Substitutions in a nanobody directed at a collagenase-like protease

A phenylalanine on a strand, grouped with a valine, an alanine and a loop leucine, marks a hydrophobic patch on the collagenase-like protease of a Bacteroidales bacterium. Histidines and charged side chains border the patch. Nothing here has been tested at the bench: the structures and all effects on binding are computed.

The target sequence, which may be one domain of the protease, is: MFNRGFWDGYYLGRRLGEWSQRHSSSATKRKEFIGIATNYFSNLEVGEFVVQTGEINIGDEIIIMGPTTGVLETCITEIHNNHGKAEKAVKGEVFAVRVPDKIRRNDKLYKLVLNT

The starting nanobody is: QVQLVESGGGSVQAGGSLRLSCVASGDISSIKIMGWFRQAPGKEREGVAALLVFDGRPYYADSVKGRFTVSLDNAKNTVYLQMNSLKPEDTALYYCAARDSYGGPWDNVKDYKYWGQGTQVTVSA

At the outset, binder Tyr102 in CDR3 lies against target Phe41, Leu44, Val46 and Ala96, while binder Phe54 in CDR2 meets target Val46, Glu78, His80 and Val97. Each candidate is compared with the parent, the best design so far, and its substitutions are carried forward only if it replaces that parent.

The first candidate, p.Arg57Glu/p.Tyr102Gly, is inferior by the score. In the parent, CDR2 Arg57 hydrogen-bonds to the backbone of target Leu44, forms a salt bridge with Glu45 and rests against Arg98. The candidate reverses that charge and removes the ring at 102, and it cannot be placed reliably. Either change could be responsible.

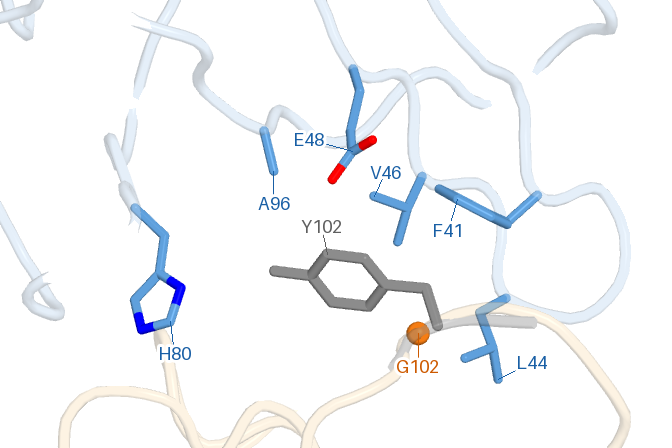
The p.Tyr102Gly substitution is overlaid on the parent's pose near target Phe41, Leu44 and Val46, with the old side chain gray, the new residue orange and the target blue. In every panel, a dashed line is a polar contact in that particular model; the description keeps to bonds found in a majority of the models.

With p.Val53Tyr in CDR2, predicted affinity falls. The valine only grazes target Lys85, and the tyrosine variant has no dependable pose. Little contact is there to lose, so the added bulk may be the difficulty.

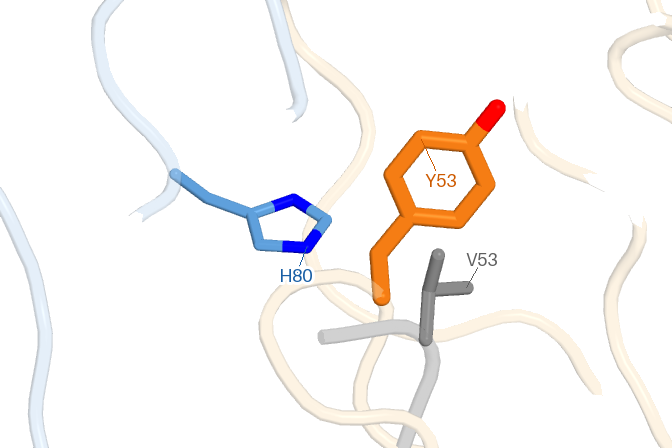
The p.Val53Tyr substitution is shown with target His80.

The calculation disfavors p.Tyr102Lys. A flexible, charged chain replaces the ring lying on target Phe41, Leu44, Val46 and Ala96, and the binding geometry becomes uncertain. This nonpolar surface probably offers lysine little compensation for shedding water.

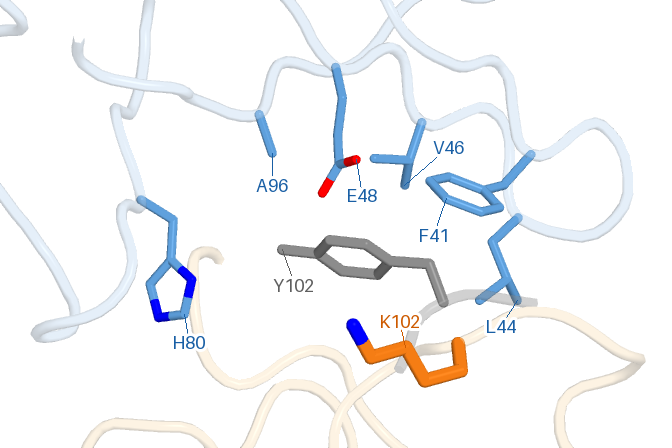
The p.Tyr102Lys variant is laid onto the parent's pose beside target Phe41, Val46 and Ala96.

Predicted affinity rises with p.Ile33Val in CDR1, and this candidate becomes the parent. Isoleucine packs against target Leu44, whereas valine, one carbon smaller, hardly reaches it. Binder Pro105 gains contact with target Asn43, suggesting that the smaller residue lets CDR3 settle against this loop.

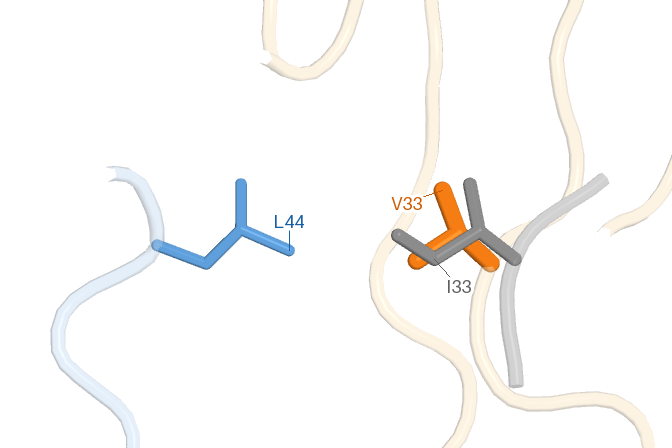
The p.Ile33Val substitution appears beside target Leu44.

The substitution p.Tyr102Phe leaves predicted affinity about the same, and the parent is retained. Both rings touch target Phe41, Leu44, Val46 and Ala96, so the hydroxyl seems to contribute little in this background.

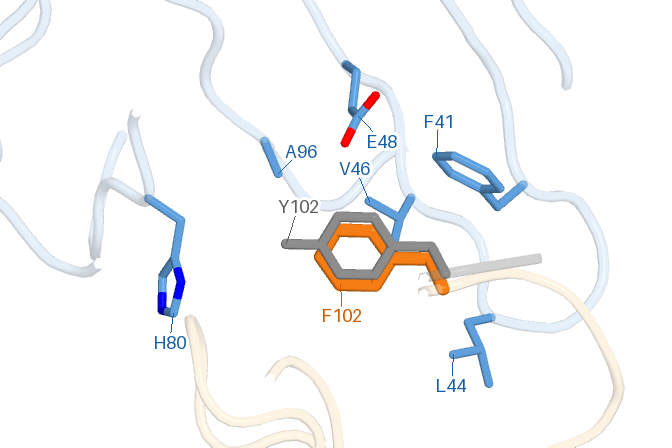
The p.Tyr102Phe substitution is drawn among target Phe41, Leu44, Val46 and Ala96.

The candidate p.Gly104Leu, in CDR3, is far inferior by the score. Glycine just brushes target Asn43 and Leu44, and with leucine no convincing complex emerges. There may be no room for a side chain, or CDR3 may need a backbone conformation that glycine adopts most easily.

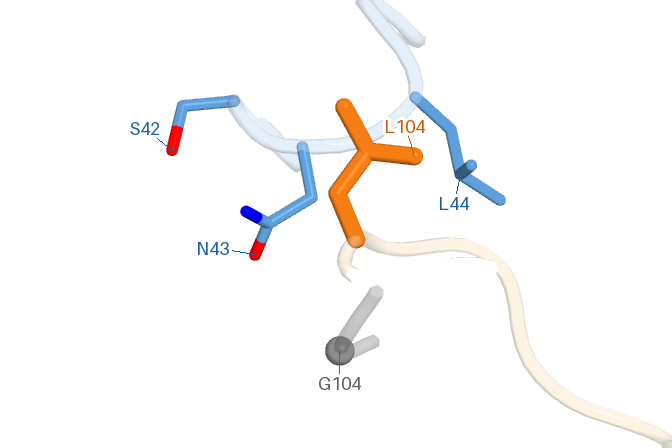
The p.Gly104Leu variant is superimposed on the parent's pose near target Ser42, Asn43 and Leu44.

The pair p.Ser29Pro/p.Leu52Val is favored by the calculation, and both are carried forward. In CDR1, proline keeps serine's contact with target His83 and may stiffen the loop. In CDR2, Leu52 rests on target Val46, while the shorter valine only skims Leu44. These contacts do not explain the gain, and neither substitution can be credited alone.

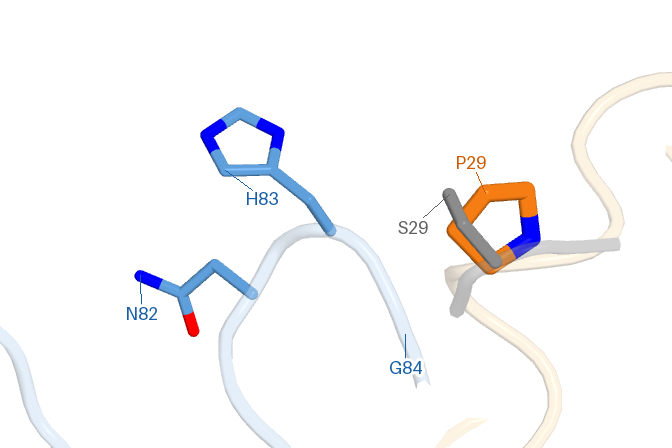
The p.Ser29Pro substitution is shown by target Asn82, His83 and Gly84.

With p.Phe54Thr/p.Tyr102His, predicted affinity falls sharply. In the parent, Phe54 covers target Val46, His80, Ala96 and Val97, and Tyr102 covers the patch around Phe41. Both replacements are smaller and more polar, and the pose is unresolved. Lost hydrophobic packing is a likely cause, though it cannot be apportioned between them.

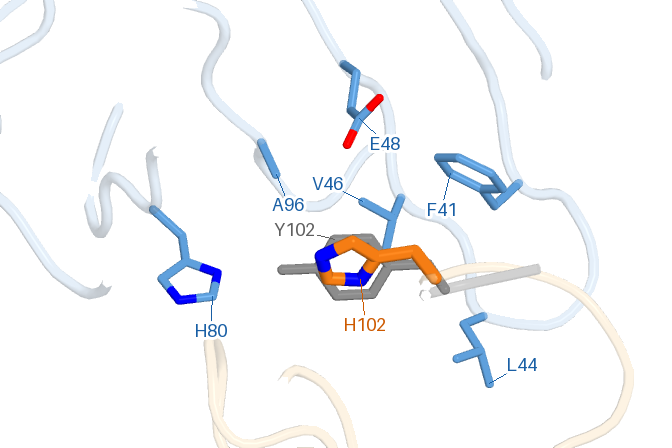
The p.Tyr102His substitution is overlaid on the parent's pose near target Phe41, Val46 and Ala96.

The calculation strongly disfavors p.Gly104Asn. Glycine's glancing approach to target Asn43 and Leu44 again gives way to an uncertain placement. A polar side chain fares as poorly as a nonpolar one, which points toward size or backbone geometry.

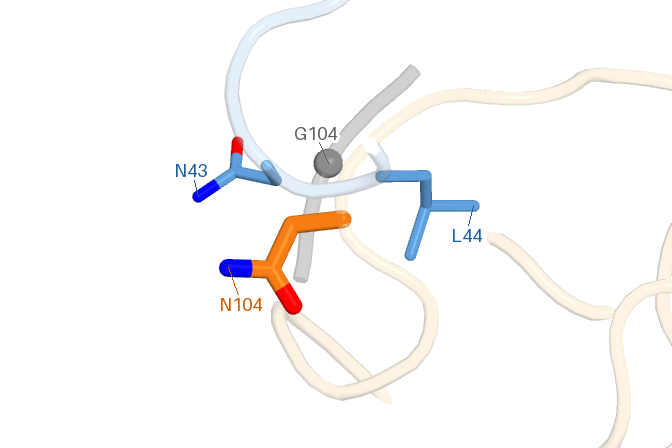
The p.Gly104Asn variant is laid onto the parent's pose beside target Asn43 and Leu44.

Made again in the current parent, p.Tyr102Phe is superior by the score and is kept. The ring retains target Phe41, Val46 and Ala96 but exchanges Leu44 for His80. Binder Phe54 gains target Glu78 and Ile79, and binder Asp55 also reaches Glu78. The same substitution was neutral before positions 29 and 52 changed, so its value appears to depend on the surrounding loops.

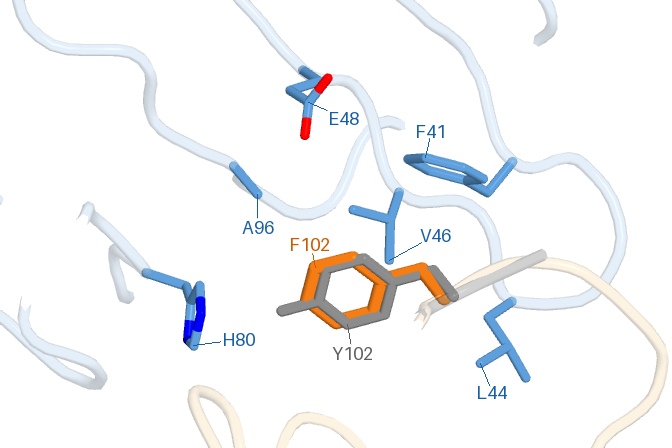
The p.Tyr102Phe substitution appears with target Phe41, Leu44, Val46, His80 and Ala96.

For p.Tyr59Arg in CDR2, predicted affinity falls steeply. Tyrosine lies against target Leu44, and the arginine variant finds no well-defined position. A charged group is presumably a poor substitute for an aromatic face against leucine.

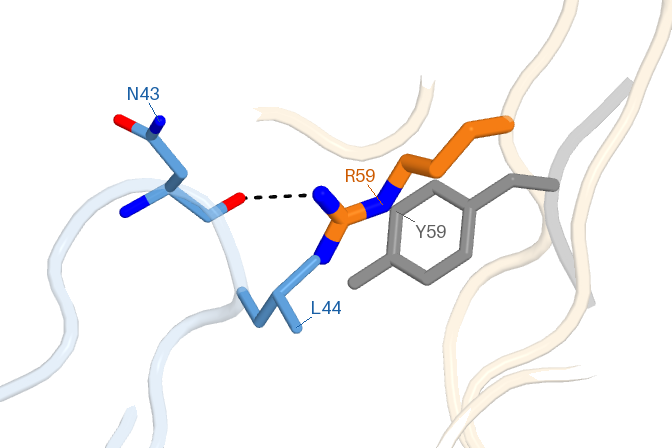
The p.Tyr59Arg substitution is drawn with target Asn43 and Leu44.

The candidate p.Phe54Pro is heavily disfavored. The parent's ring spans target Val46, Glu78, Ile79, His80, Ala96 and Val97, whereas the variant cannot be modelled on the target with confidence. Proline lacks the reach to cover this surface and may also distort CDR2.

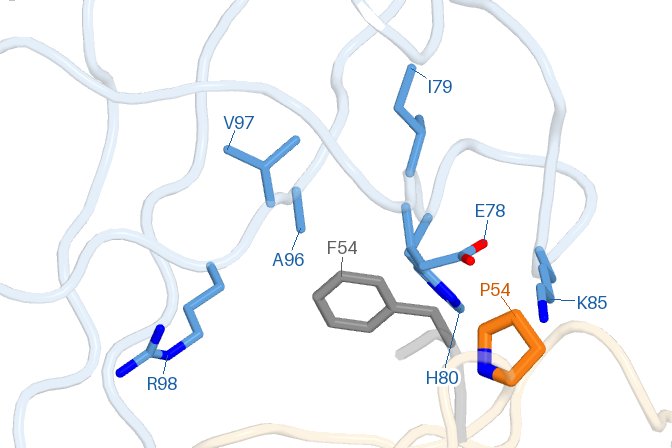
The p.Phe54Pro variant is superimposed on the parent's pose near target Glu78, Ile79, His80 and Val97.

With p.Phe102Trp, predicted affinity rises, giving a new parent. Tryptophan touches the same target residues as phenylalanine, namely Phe41, Val46, His80 and Ala96, while binder Phe54 loses its contact with Val46. The broader indole probably covers the patch more completely.

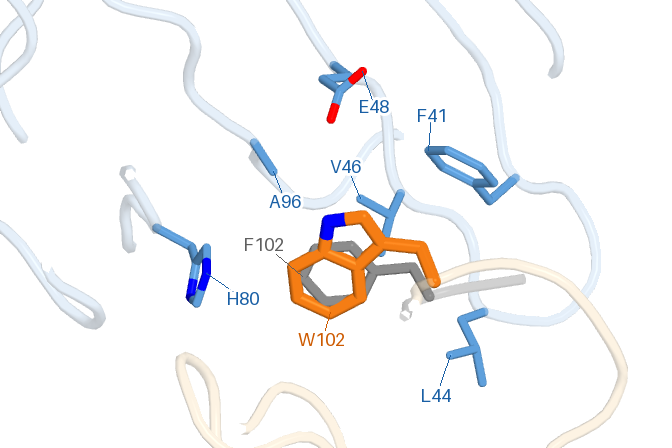
The p.Phe102Trp substitution is shown among target Phe41, Val46, His80 and Ala96.

The CDR2 substitution p.Asp55Glu is inferior by the score. Aspartate rests against target Glu78. Glutamate hydrogen-bonds to target Thr77 and makes a backbone hydrogen bond with Glu78, but brings its negative charge close to that of Glu78. Binder Val52, Val53 and Phe54 gain packing, while binder Pro29 and Lys32 lose target His83 and His80, respectively. Repulsion and the loosening of CDR1 may outweigh the new bonds.

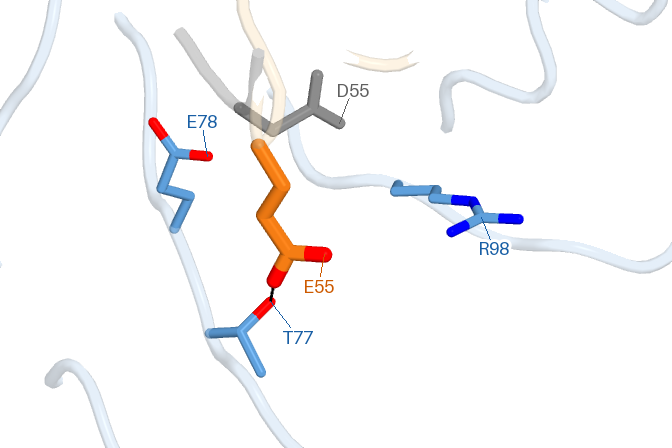
The p.Asp55Glu substitution appears with target Thr77, Glu78 and Arg98.

Repeated with Trp102 present, p.Tyr59Arg is strongly disfavored by the calculation. The ring that meets target Leu44 is removed, and once more no reliable pose results. The larger residue at 102 evidently does not compensate.

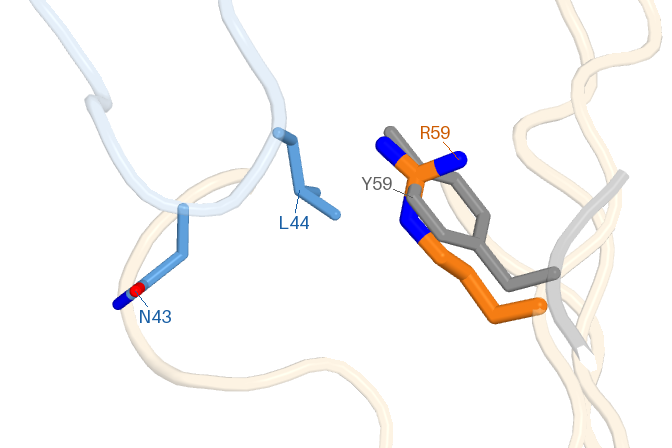
The p.Tyr59Arg substitution is shown beside target Asn43 and Leu44.

Predicted affinity falls greatly with p.Asp55Asn. The amide leaves target Glu78 and makes only faint contact with Arg98. Binder Arg57 gains a salt bridge to target Glu45, and binder Tyr59 a hydrogen bond to the backbone of target Leu44, so the contacts do not readily explain so large a fall. Taken with the glutamate result, it suggests that both the length and the charge of aspartate matter.

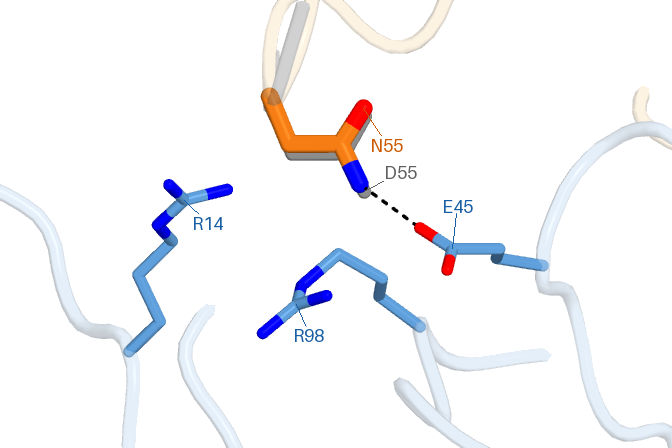
The p.Asp55Asn substitution is drawn near target Arg14, Glu45 and Arg98, with the parent laid onto the new pose.

The candidate p.Arg57Gly is far inferior to the parent by the score. Arginine hydrogen-bonds to the backbone of target Leu44 and lies against Arg98 despite their like charges; with glycine, the arrangement of the complex is unclear. This parent lacks the salt bridge to target Glu45, so the loss more likely reflects the hydrogen bond, the packing or added loop flexibility.

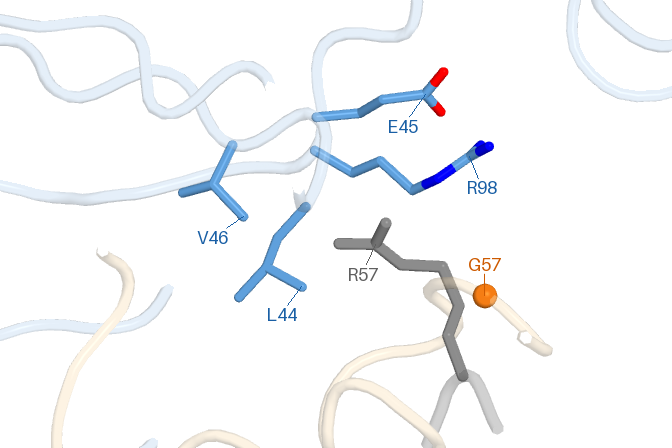
The p.Arg57Gly substitution appears with target Leu44, Glu45, Val46 and Arg98.

With p.Gly104Asp, predicted affinity falls sharply. Glycine lightly touches target Asn43 and Leu44, and the aspartate variant has no trustworthy placement. Nonpolar, polar and charged replacements all fare badly here, consistent with a need for glycine's small size or backbone freedom.

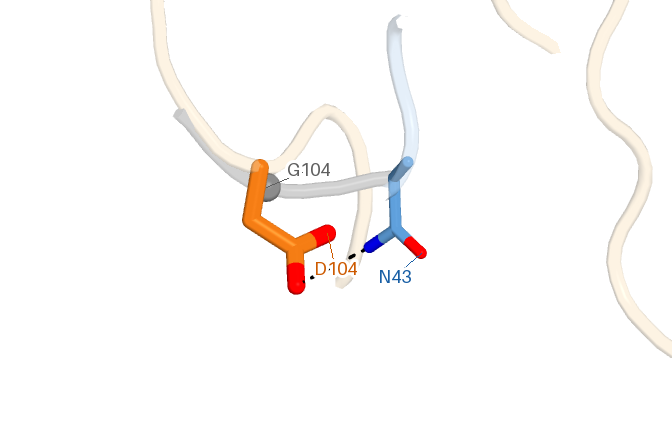
The p.Gly104Asp substitution is shown beside target Asn43.

The best design overall is p.Ser29Pro/p.Ile33Val/p.Leu52Val/p.Tyr102Trp. It is far superior to the start by the score, although its interface is predicted with only moderate confidence.

Its sequence is: QVQLVESGGGSVQAGGSLRLSCVASGDIPSIKVMGWFRQAPGKEREGVAALVVFDGRPYYADSVKGRFTVSLDNAKNTVYLQMNSLKPEDTALYYCAARDSWGGPWDNVKDYKYWGQGTQVTVSA

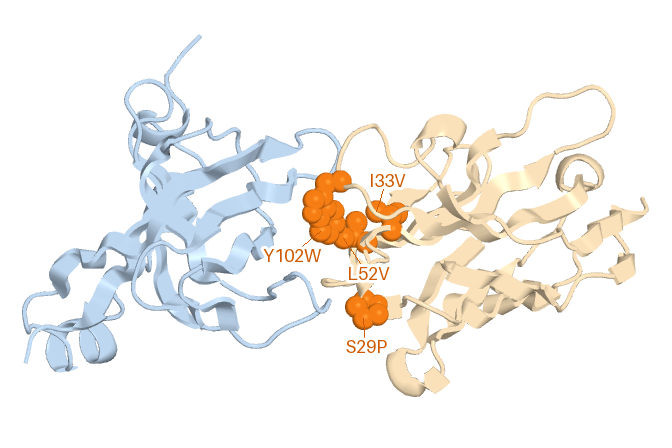
The whole final complex has the target in pale blue and the binder in pale orange, with side chains that differ from the start as orange spheres.

For this target, the predictions favor a binder built around aromatic side chains. Position 102 needs a large, mostly nonpolar ring over target Phe41, Val46, His80 and Ala96, with tryptophan the best of those tried, and Phe54 supplies a ring against target Glu78, Ile79, His80 and Val97. Binder Tyr59 and Arg57 hold target Leu44 by packing and by a hydrogen bond to its backbone, while aspartate is preferred at binder position 55 beside target Glu78. Around this core, binder Pro29, Lys32 and Pro105 meet target His83, His80 and Asn43, respectively.

The calculations also favor valine at binder position 33, Pro29 together with Val52, and glycine at 104. They disfavor replacing the interface rings with charged or small residues, stripping the side chain from 57, placing a bulky ring at 53, and making even conservative changes at 55.